# Editing a minibinder against a Pseudoalteromonas response regulator

The target, a DNA-binding response regulator from Pseudoalteromonas (possibly a single domain of it): MKILVADDHHIVRQGLLALIQAANVGTIIADVDSGERAWQYIISHQPDIAILDITMGEVSGLSVCQRIKARRLKTRVILLTMHSDIKVIDTALEAGAHGYLLKSDAFNSLTNAIQTVQAGRQYLSADNQSELQSYRNNKTDFDLTIREKEIIRYISLGQTNKQIAETLYISAKTVDAHRTRIMKKLGFNKTAQLVRFAIEEGLSL

The starting design, an 80-residue minibinder: DDDDEEEERKRALELASKQYRLLMAIMEFEKNGGDSEGSEYIRALLRKAEDENDMVDAVSHRKVKKFFKEIKEYVEEVLQ

Here is the predicted structure of the unmutated complex.
């Protein structure tokens, strides 16, 4: 069982490594401090499990999860977060995450999360499972694709079409086309509306 | 042998868990601006963790020992 750990907070990352070592649930083959480094390591070495902080600067753990899914890599992802937000949980699972837990709960749930994901099952707390079912039953269907949600995130972070294009390896013209389609789908005509939407829907992290 | 190794692993895991909880408490203290009561609480937790850390084998559990060393350094920064 090969495990990658990614978190941009050095001491939190060391704590996660200590928990994994002491629990003896796998071999830590690398630890990194950014989403881009996590992504490069995953595509090169294909760990069995990647434990990713959801917020790691420009390239989030969510973005890494989306890239794994797009490339159909076998690495399974457990996302860590400082805050529980059911909309973020729903987005993470749609992006292909296999587990989701609070950083503050890692001391007593990380071992179980790793073992659950190793067994091919999805890890969520019982409270999160119940809340997710209620949320999904009542949520409005915006019919946004994963790529569209990703573009919305970068817009909410203040990135230009050029910056988004560079990050996603597409043309600025393609980014503009996506922005136009997104605005039409949501019924928006101002970027401020889109930024507010991203925050309210948990797409901005 | 196997029983001794499993007992040491359980002790190391329990310690790592307590160390991680201590880290979360320190980060909360720092976020909230801290006070003398919080400082004393953090110091008490650190002393307790140190006693338990001394009972864990350094060769078998290098990451647990390293993590505690870093916690001690972090506490000194936050409480100064």
């Amino acid at each position: 069982m090969k495990i990658l750990v990614a978190d941009d907070h050095h001491i939190v990352r060391q704590g996660l490594l200590a928990l994994i070592q002491a629990a003896n649930v796998g071999t830590i083959i690398a630890d990194v401090d950014s989403g881009e480094r996590a992504w490069q390591y995953i595509i090169s070495h294909q760990p069995d499990i990647a434990i990713l902080d959801i917020t790691m600067g420009e390239v989030s753990g969510l973005s890494v999860c989306q890239r794994i899914k797009a490339r159909r890599l076998k690495t399974r992802v457990i996302l860590l977060t400082m805050h529980s937000d059911i909309k973020v949980i729903d987005t993470a699972l749609e992006a292909g995450a296999h587990g989701y837990l609070l950083k503050s709960d890692a001391f007593n749930s990380l071992t179980n999360a790793i073992q659950t994901v190793q067994a091919g099952r999805q890890y969520l707390s019982a409270d999160n499972q119940s809340e997710l079912q209620s949320y999904r039953n009542n949520k409005t269907d915006f019919d946004l694709t994963i790529r569209e949600k990703e573009i919305i995130r970068y817009i909410s972070l203040g990135q230009t079409n050029k910056q988004i294009a560079e990050t996603l390896y597409i043309s600025a013209k393609t980014v503009d086309a996506h922005r136009t389609r997104i605005m039409k789908k949501l019924g928006f005509n101002k970027t401020a509306q889109l930024v507010r939407f991203a925050i309210e829907e948990g797409l901005s992290l | 042998d196997d029983d001794d190794e499993e007992e040491e692993r359980k002790r190391a895991l329990e310690l790592a868990s307590k160390q991680y909880r201590l880290l979360m408490a320190i980060m909360e203290f720092e976020k909230n601006g801290g006070d003398s009561e919080g400082s004393e609480y953090i110091r008490a937790l650190l002393r307790k963790a140190e006693d338990e850390n001394d009972m864990v084998d350094a060769v078998s559990h290098r990451k647990v020992k390293k993590f505690f060393k870093e916690i001690k350094e972090y506490v000194e920064e936050v409480l100064q």

The site on the target was mostly helical. One stretch, from H9 to N24, offered nonpolar residues such as I11, V12, A18 and L19 alongside the polar H10, Q14 and Q21. A neighbouring patch comprised K103, S104, A106 and F107. The binder's first helix lay across both regions, while its third helix ran along the H9 to N24 stretch.

All structures and binding effects described here were computed, and none was measured experimentally.

## Variant 1

Changing V to I at position 64, in the binder's third helix, left predicted binding about the same. Valine had rested against target A18, whereas isoleucine only grazed A18, Q21 and A22, so the extra carbon apparently added no useful packing. The starting design was retained.

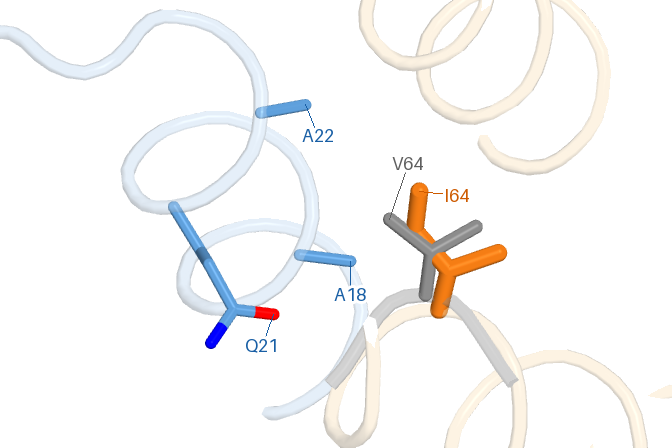
V to I at position 64 near target A18, Q21 and A22, with the old side chain gray, the new one orange and target residues blue. Throughout, dashed lines are the polar contacts of just the one model drawn; the text follows the consensus of the predictions, so the two can differ.

## Variant 2

Y to L at position 20 and E to Q at position 70 were together predicted to impair binding greatly. In the first helix, Y20 had bridged target G15, L16 and L19 to K103, A106 and F107, and hydrogen-bonded to the K103 backbone. Leucine, shorter and without a hydroxyl, reached only G15, A106 and F107. In the third helix, Q70 lost glutamate's hydrogen bond to target H10 and scarcely met I11. Either loss could have been responsible, and both edits were dropped.

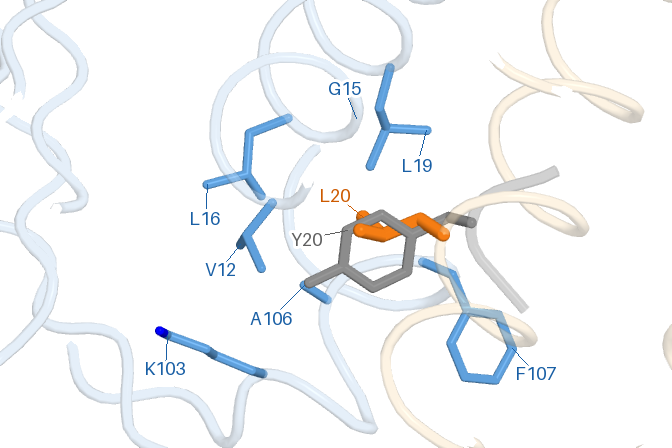
Y to L at position 20, with target G15, L16, L19, K103, A106 and F107.

## Variant 3

With M to D at position 24 and E to Y at position 70, predicted affinity was much lower. Aspartate, in the first helix, gave up methionine's packing against target S104 and placed a charge near nonpolar surface. Tyrosine lay against target H10, I11 and Q14 but made no hydrogen bond to H10. Its broader contact seemingly could not offset the pair's losses, and neither edit was kept.

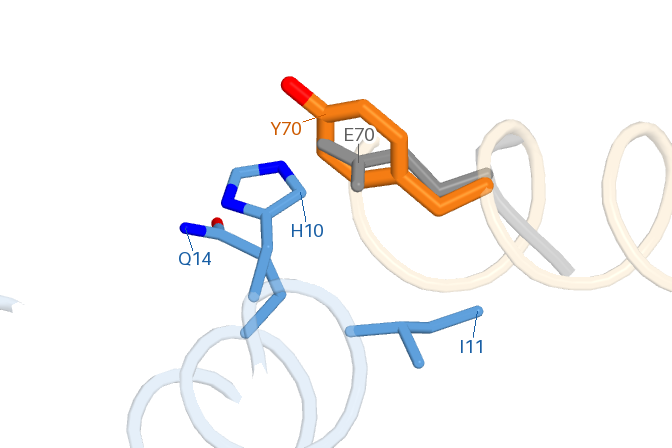
E to Y at position 70, with target H10, I11 and Q14.

## Variant 4

The edit H to Y at position 61, in the loop before the third helix, was predicted to improve binding. Histidine had only brushed target Q21, but the larger ring settled against Q21 and A22. Hydrogen bonds also appeared between binder R9 and the target A22 backbone, and between the binder V64 backbone and target Q21. Tyrosine probably seated this end of the interface more snugly. The variant became the best design so far.

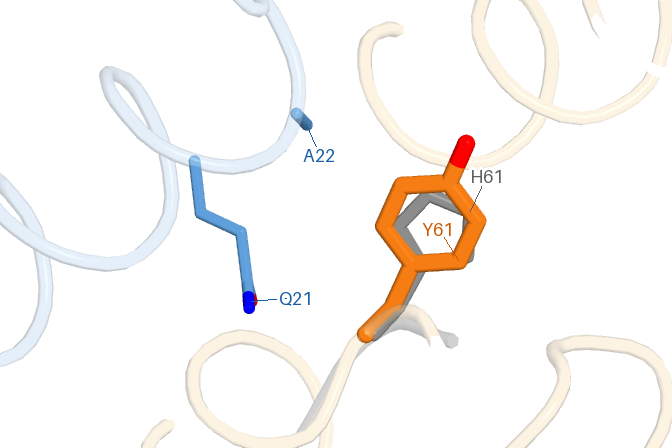
H to Y at position 61, with target Q21 and A22.

## Variant 5

Predicted affinity was essentially unchanged by M to L at position 24. Both side chains leaned on target S104, suggesting that similarly sized nonpolar residues did the same job here. Methionine stayed.

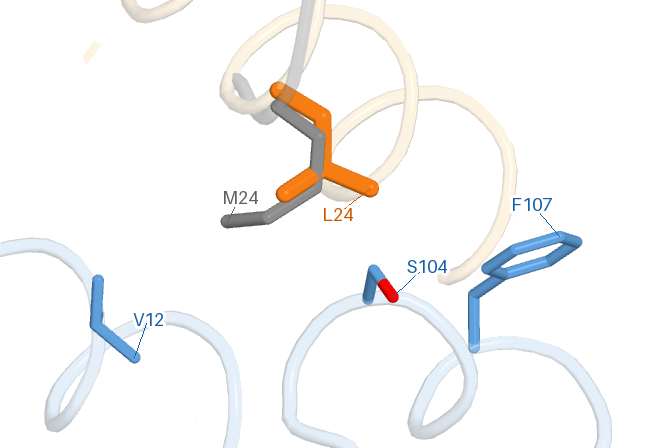
M to L at position 24, with target V12, S104 and F107.

## Variant 6

A variant carrying F to I at position 67 and E to V at position 70, both in the third helix, was expected to be a far weaker binder. The F67 ring had covered target Q14, G15 and A18. Isoleucine missed G15, where the absence of a side chain leaves room for a flat ring. Valine still met target I11 but could not hydrogen-bond to H10. Farther away, binder S17 lost its hydrogen bond to the target F107 backbone, and binder Y61 lost its packing. The edits' effects could not be separated, and both were discarded.

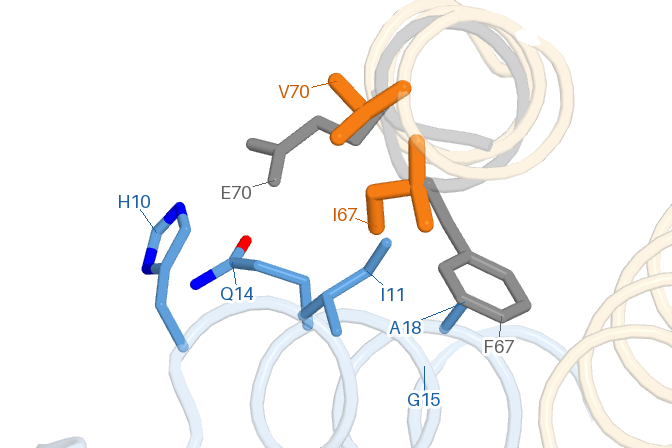
F to I at position 67 and E to V at position 70, with target H10, I11, Q14, G15 and A18.

## Variant 7

After A to V at position 12 and M to F at position 24, both in the first helix, predicted binding was stronger. Binder position 12 only skimmed target A22 with either residue. Phenylalanine kept methionine's contact with target S104 and also reached target V12, M82 and K103. Filling that space plausibly helped, although neither edit was tested alone. The gain came despite lost packing between binder A16 and target A18 and L19, and between binder Y61 and target A22. Both edits joined Y61 in the best design so far.

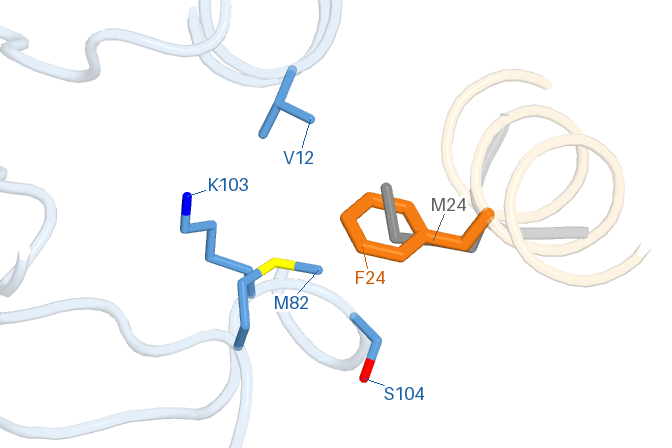
M to F at position 24, with target V12, M82, K103 and S104.

## Variant 8

K to Y at position 63, in the third helix, was predicted to impair binding severely. Lysine had stretched along target L17, Q21 and I28, with its backbone hydrogen-bonded to Q21. The variant could not be placed reliably on the target, so its contacts were unknown. A rigid ring may not have fitted where the slender, flexible chain had lain. Lysine was retained.

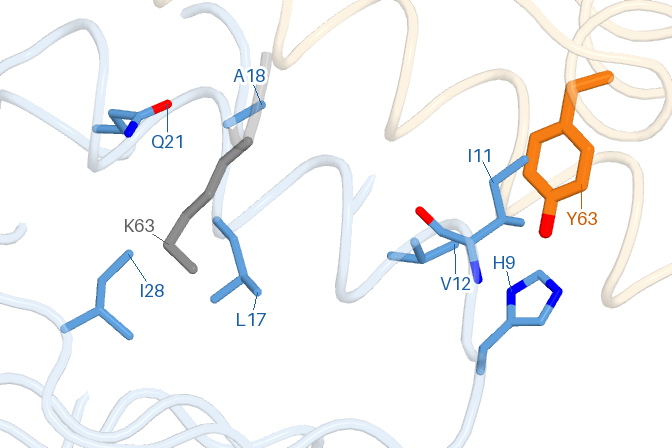
K to Y at position 63, overlaid on the earlier design's pose, with target L17, A18, Q21 and I28.

## Variant 9

Changing S to K at position 17, in the first helix, made little difference to predicted binding. Lysine preserved the packing against target F107 but lost serine's hydrogen bond to its backbone, suggesting that this bond contributed little. The edit was not adopted.

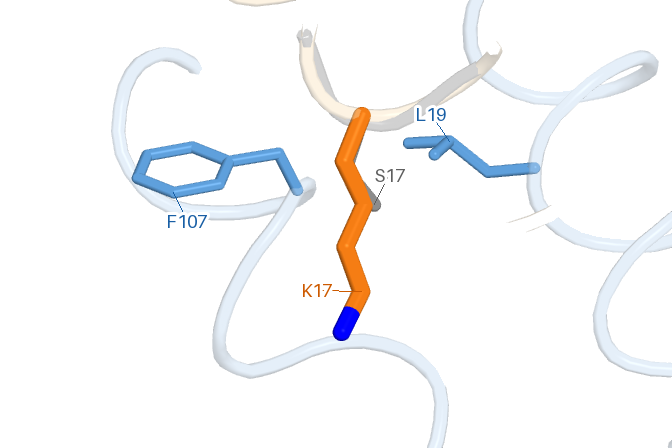
S to K at position 17, with target L19 and F107.

## Variant 10

Combining S to K at position 17 with K to Y at position 63 gave much lower predicted affinity. No dependable binding arrangement emerged, leaving the fate of the contacts with target F107, L17, Q21 and I28 unclear. Variants 8 and 9 had separated these edits and pointed to tyrosine as the likely cause. Neither was kept.

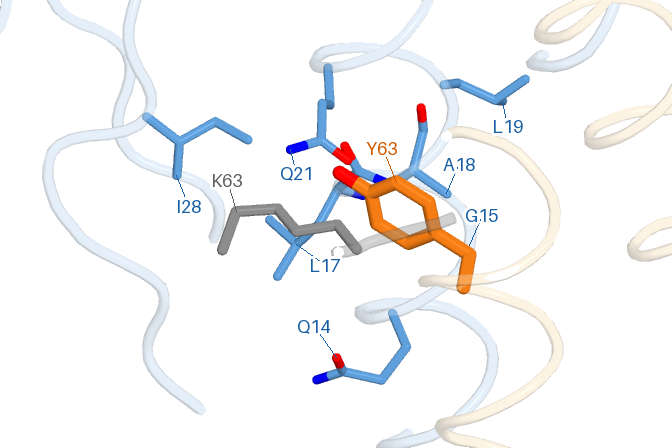
K to Y at position 63, superimposed on the earlier design's pose, with target L17, A18, Q21 and I28.

## Variant 11

With S to K at position 17 and R to P at position 62, predicted binding held steady. K17 again touched target F107 without the hydrogen bond. Proline pressed against target Q21, which arginine had hardly reached, while binder K63 lost contact with target I28. Proline is often tolerated at the start of a helix, which may explain its harmlessness at the head of the third. The best design so far was unchanged.

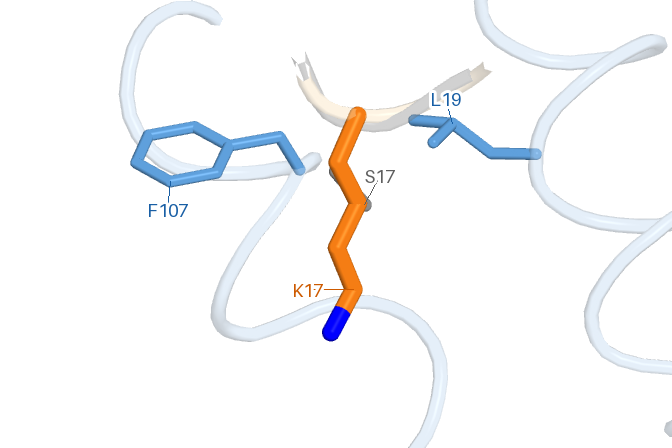
S to K at position 17, with target L19 and F107.

## Variant 12

K to M at position 66, in the third helix, had no clear effect on predicted affinity. Lysine had only grazed target Q14, and methionine found no lasting partner, so the added hydrophobicity apparently went unused. Lysine stayed.

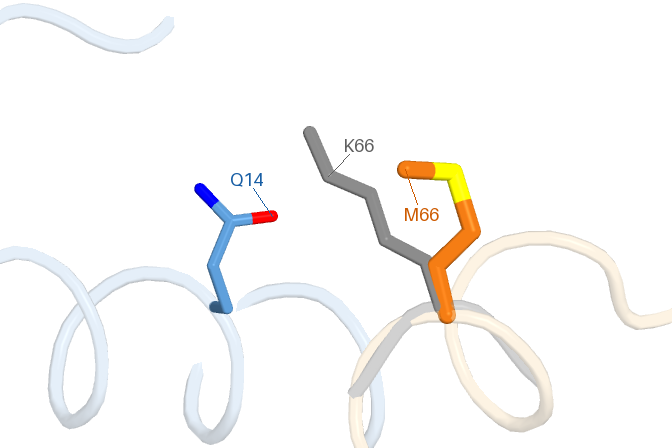
K to M at position 66, with target Q14.

## Variant 13

The variant with A to E at position 44 and R to P at position 62 was expected to bind about as well as the best design so far. Position 44, in the second helix, had no stable target contact before or after. Proline again met target Q21, and binder Y61 regained target A22, but these extra contacts brought no evident benefit. Both edits were set aside.

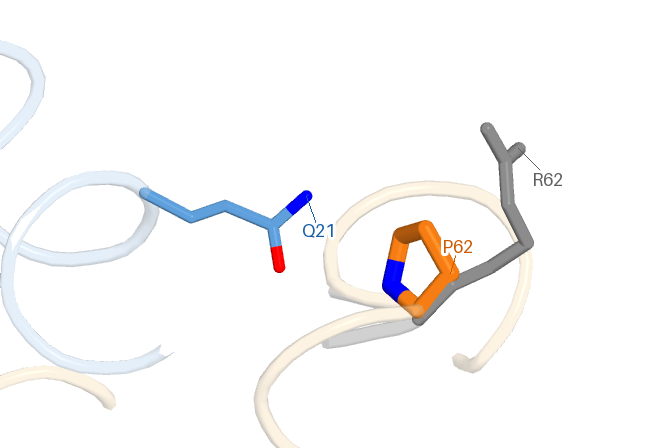
R to P at position 62, with target Q21.

## Variant 14

Predicted binding was far weaker with K to W at position 63 and K to N at position 66. The modelled complex was too uncertain to show what replaced K63's contacts with target L17, Q21 and I28. Since position 63 had rejected tyrosine and position 66 had tolerated methionine, the bulky tryptophan was the likelier cause, though it was not tested alone. Both edits were dropped.

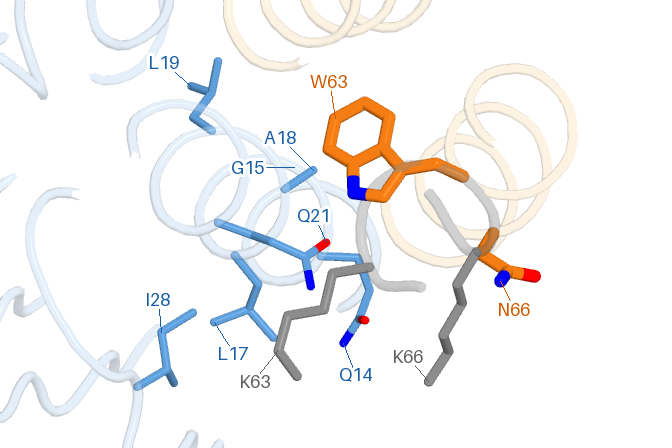
K to W at position 63 and K to N at position 66, overlaid on the earlier design's pose, with target Q14, L17, Q21 and I28.

## Variant 15

R to Q at position 62 left predicted affinity about level. Glutamine, like arginine, made only glancing contact with target Q21, consistent with a peripheral position. Binder E70 lost its packing against target H10 at no apparent cost. Arginine was retained.

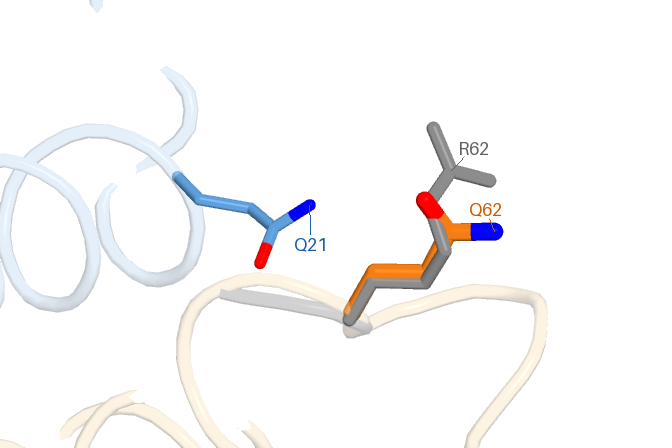
R to Q at position 62, with target Q21.

## Variant 16

S to G at position 17 was predicted neither to improve nor to impair binding. Glycine gave up serine's hydrogen bond and packing at target F107, merely brushing it and L19, and binder M27 lost contact with target H9. Together with the lysine variants, this suggested that serine's contacts were dispensable. The edit was not carried forward.

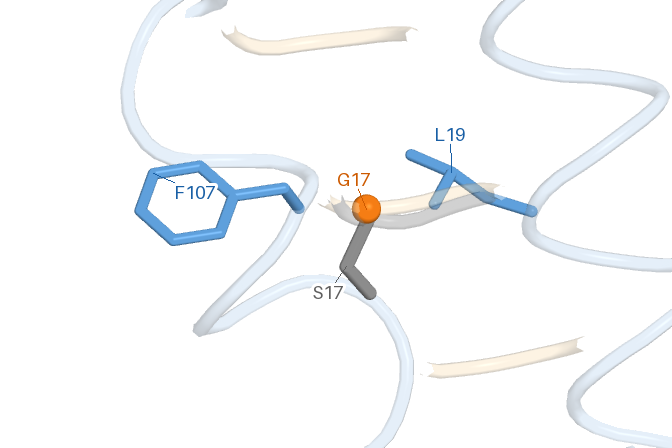
S to G at position 17, with target L19 and F107.

## The final design and what this target wants

Variant 7 was the best overall, carrying A to V at position 12, M to F at position 24 and H to Y at position 61. Its interface was modelled with confidence, and its predicted binding was stronger than that of the starting design.

Final sequence: DDDDEEEERKRVLELASKQYRLLFAIMEFEKNGGDSEGSEYIRALLRKAEDENDMVDAVSYRKVKKFFKEIKEYVEEVLQ

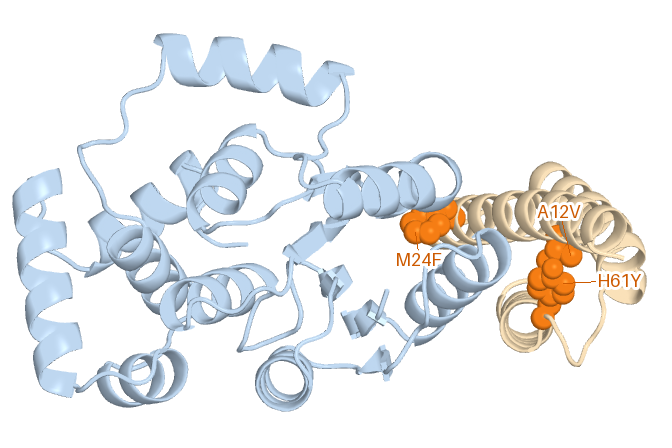
The final complex, with the target pale blue, the binder pale orange and the side chains that differ from the start as orange spheres.

The predictions favored aromatic binder residues at several points: Y20 bridging the two target regions, F24 between target V12, M82, K103 and S104, Y61 against target Q21, and F67 over target G15. Only Y61 was supported by a single edit, while the evidence for the others came from pairs. The predictions also favored a slender lysine at binder position 63 and probably a glutamate at 70 to hydrogen-bond with target H10, although every replacement of E70 came with another edit.

Binder positions 17, 44, 62, 64 and 66 tolerated the residues tried, without predicted gain. The clearest thing to avoid was a bulky ring at position 63. The paired edits also cautioned against smaller aliphatic residues at 20 and 67, aspartate at 24, and giving up the glutamate at 70.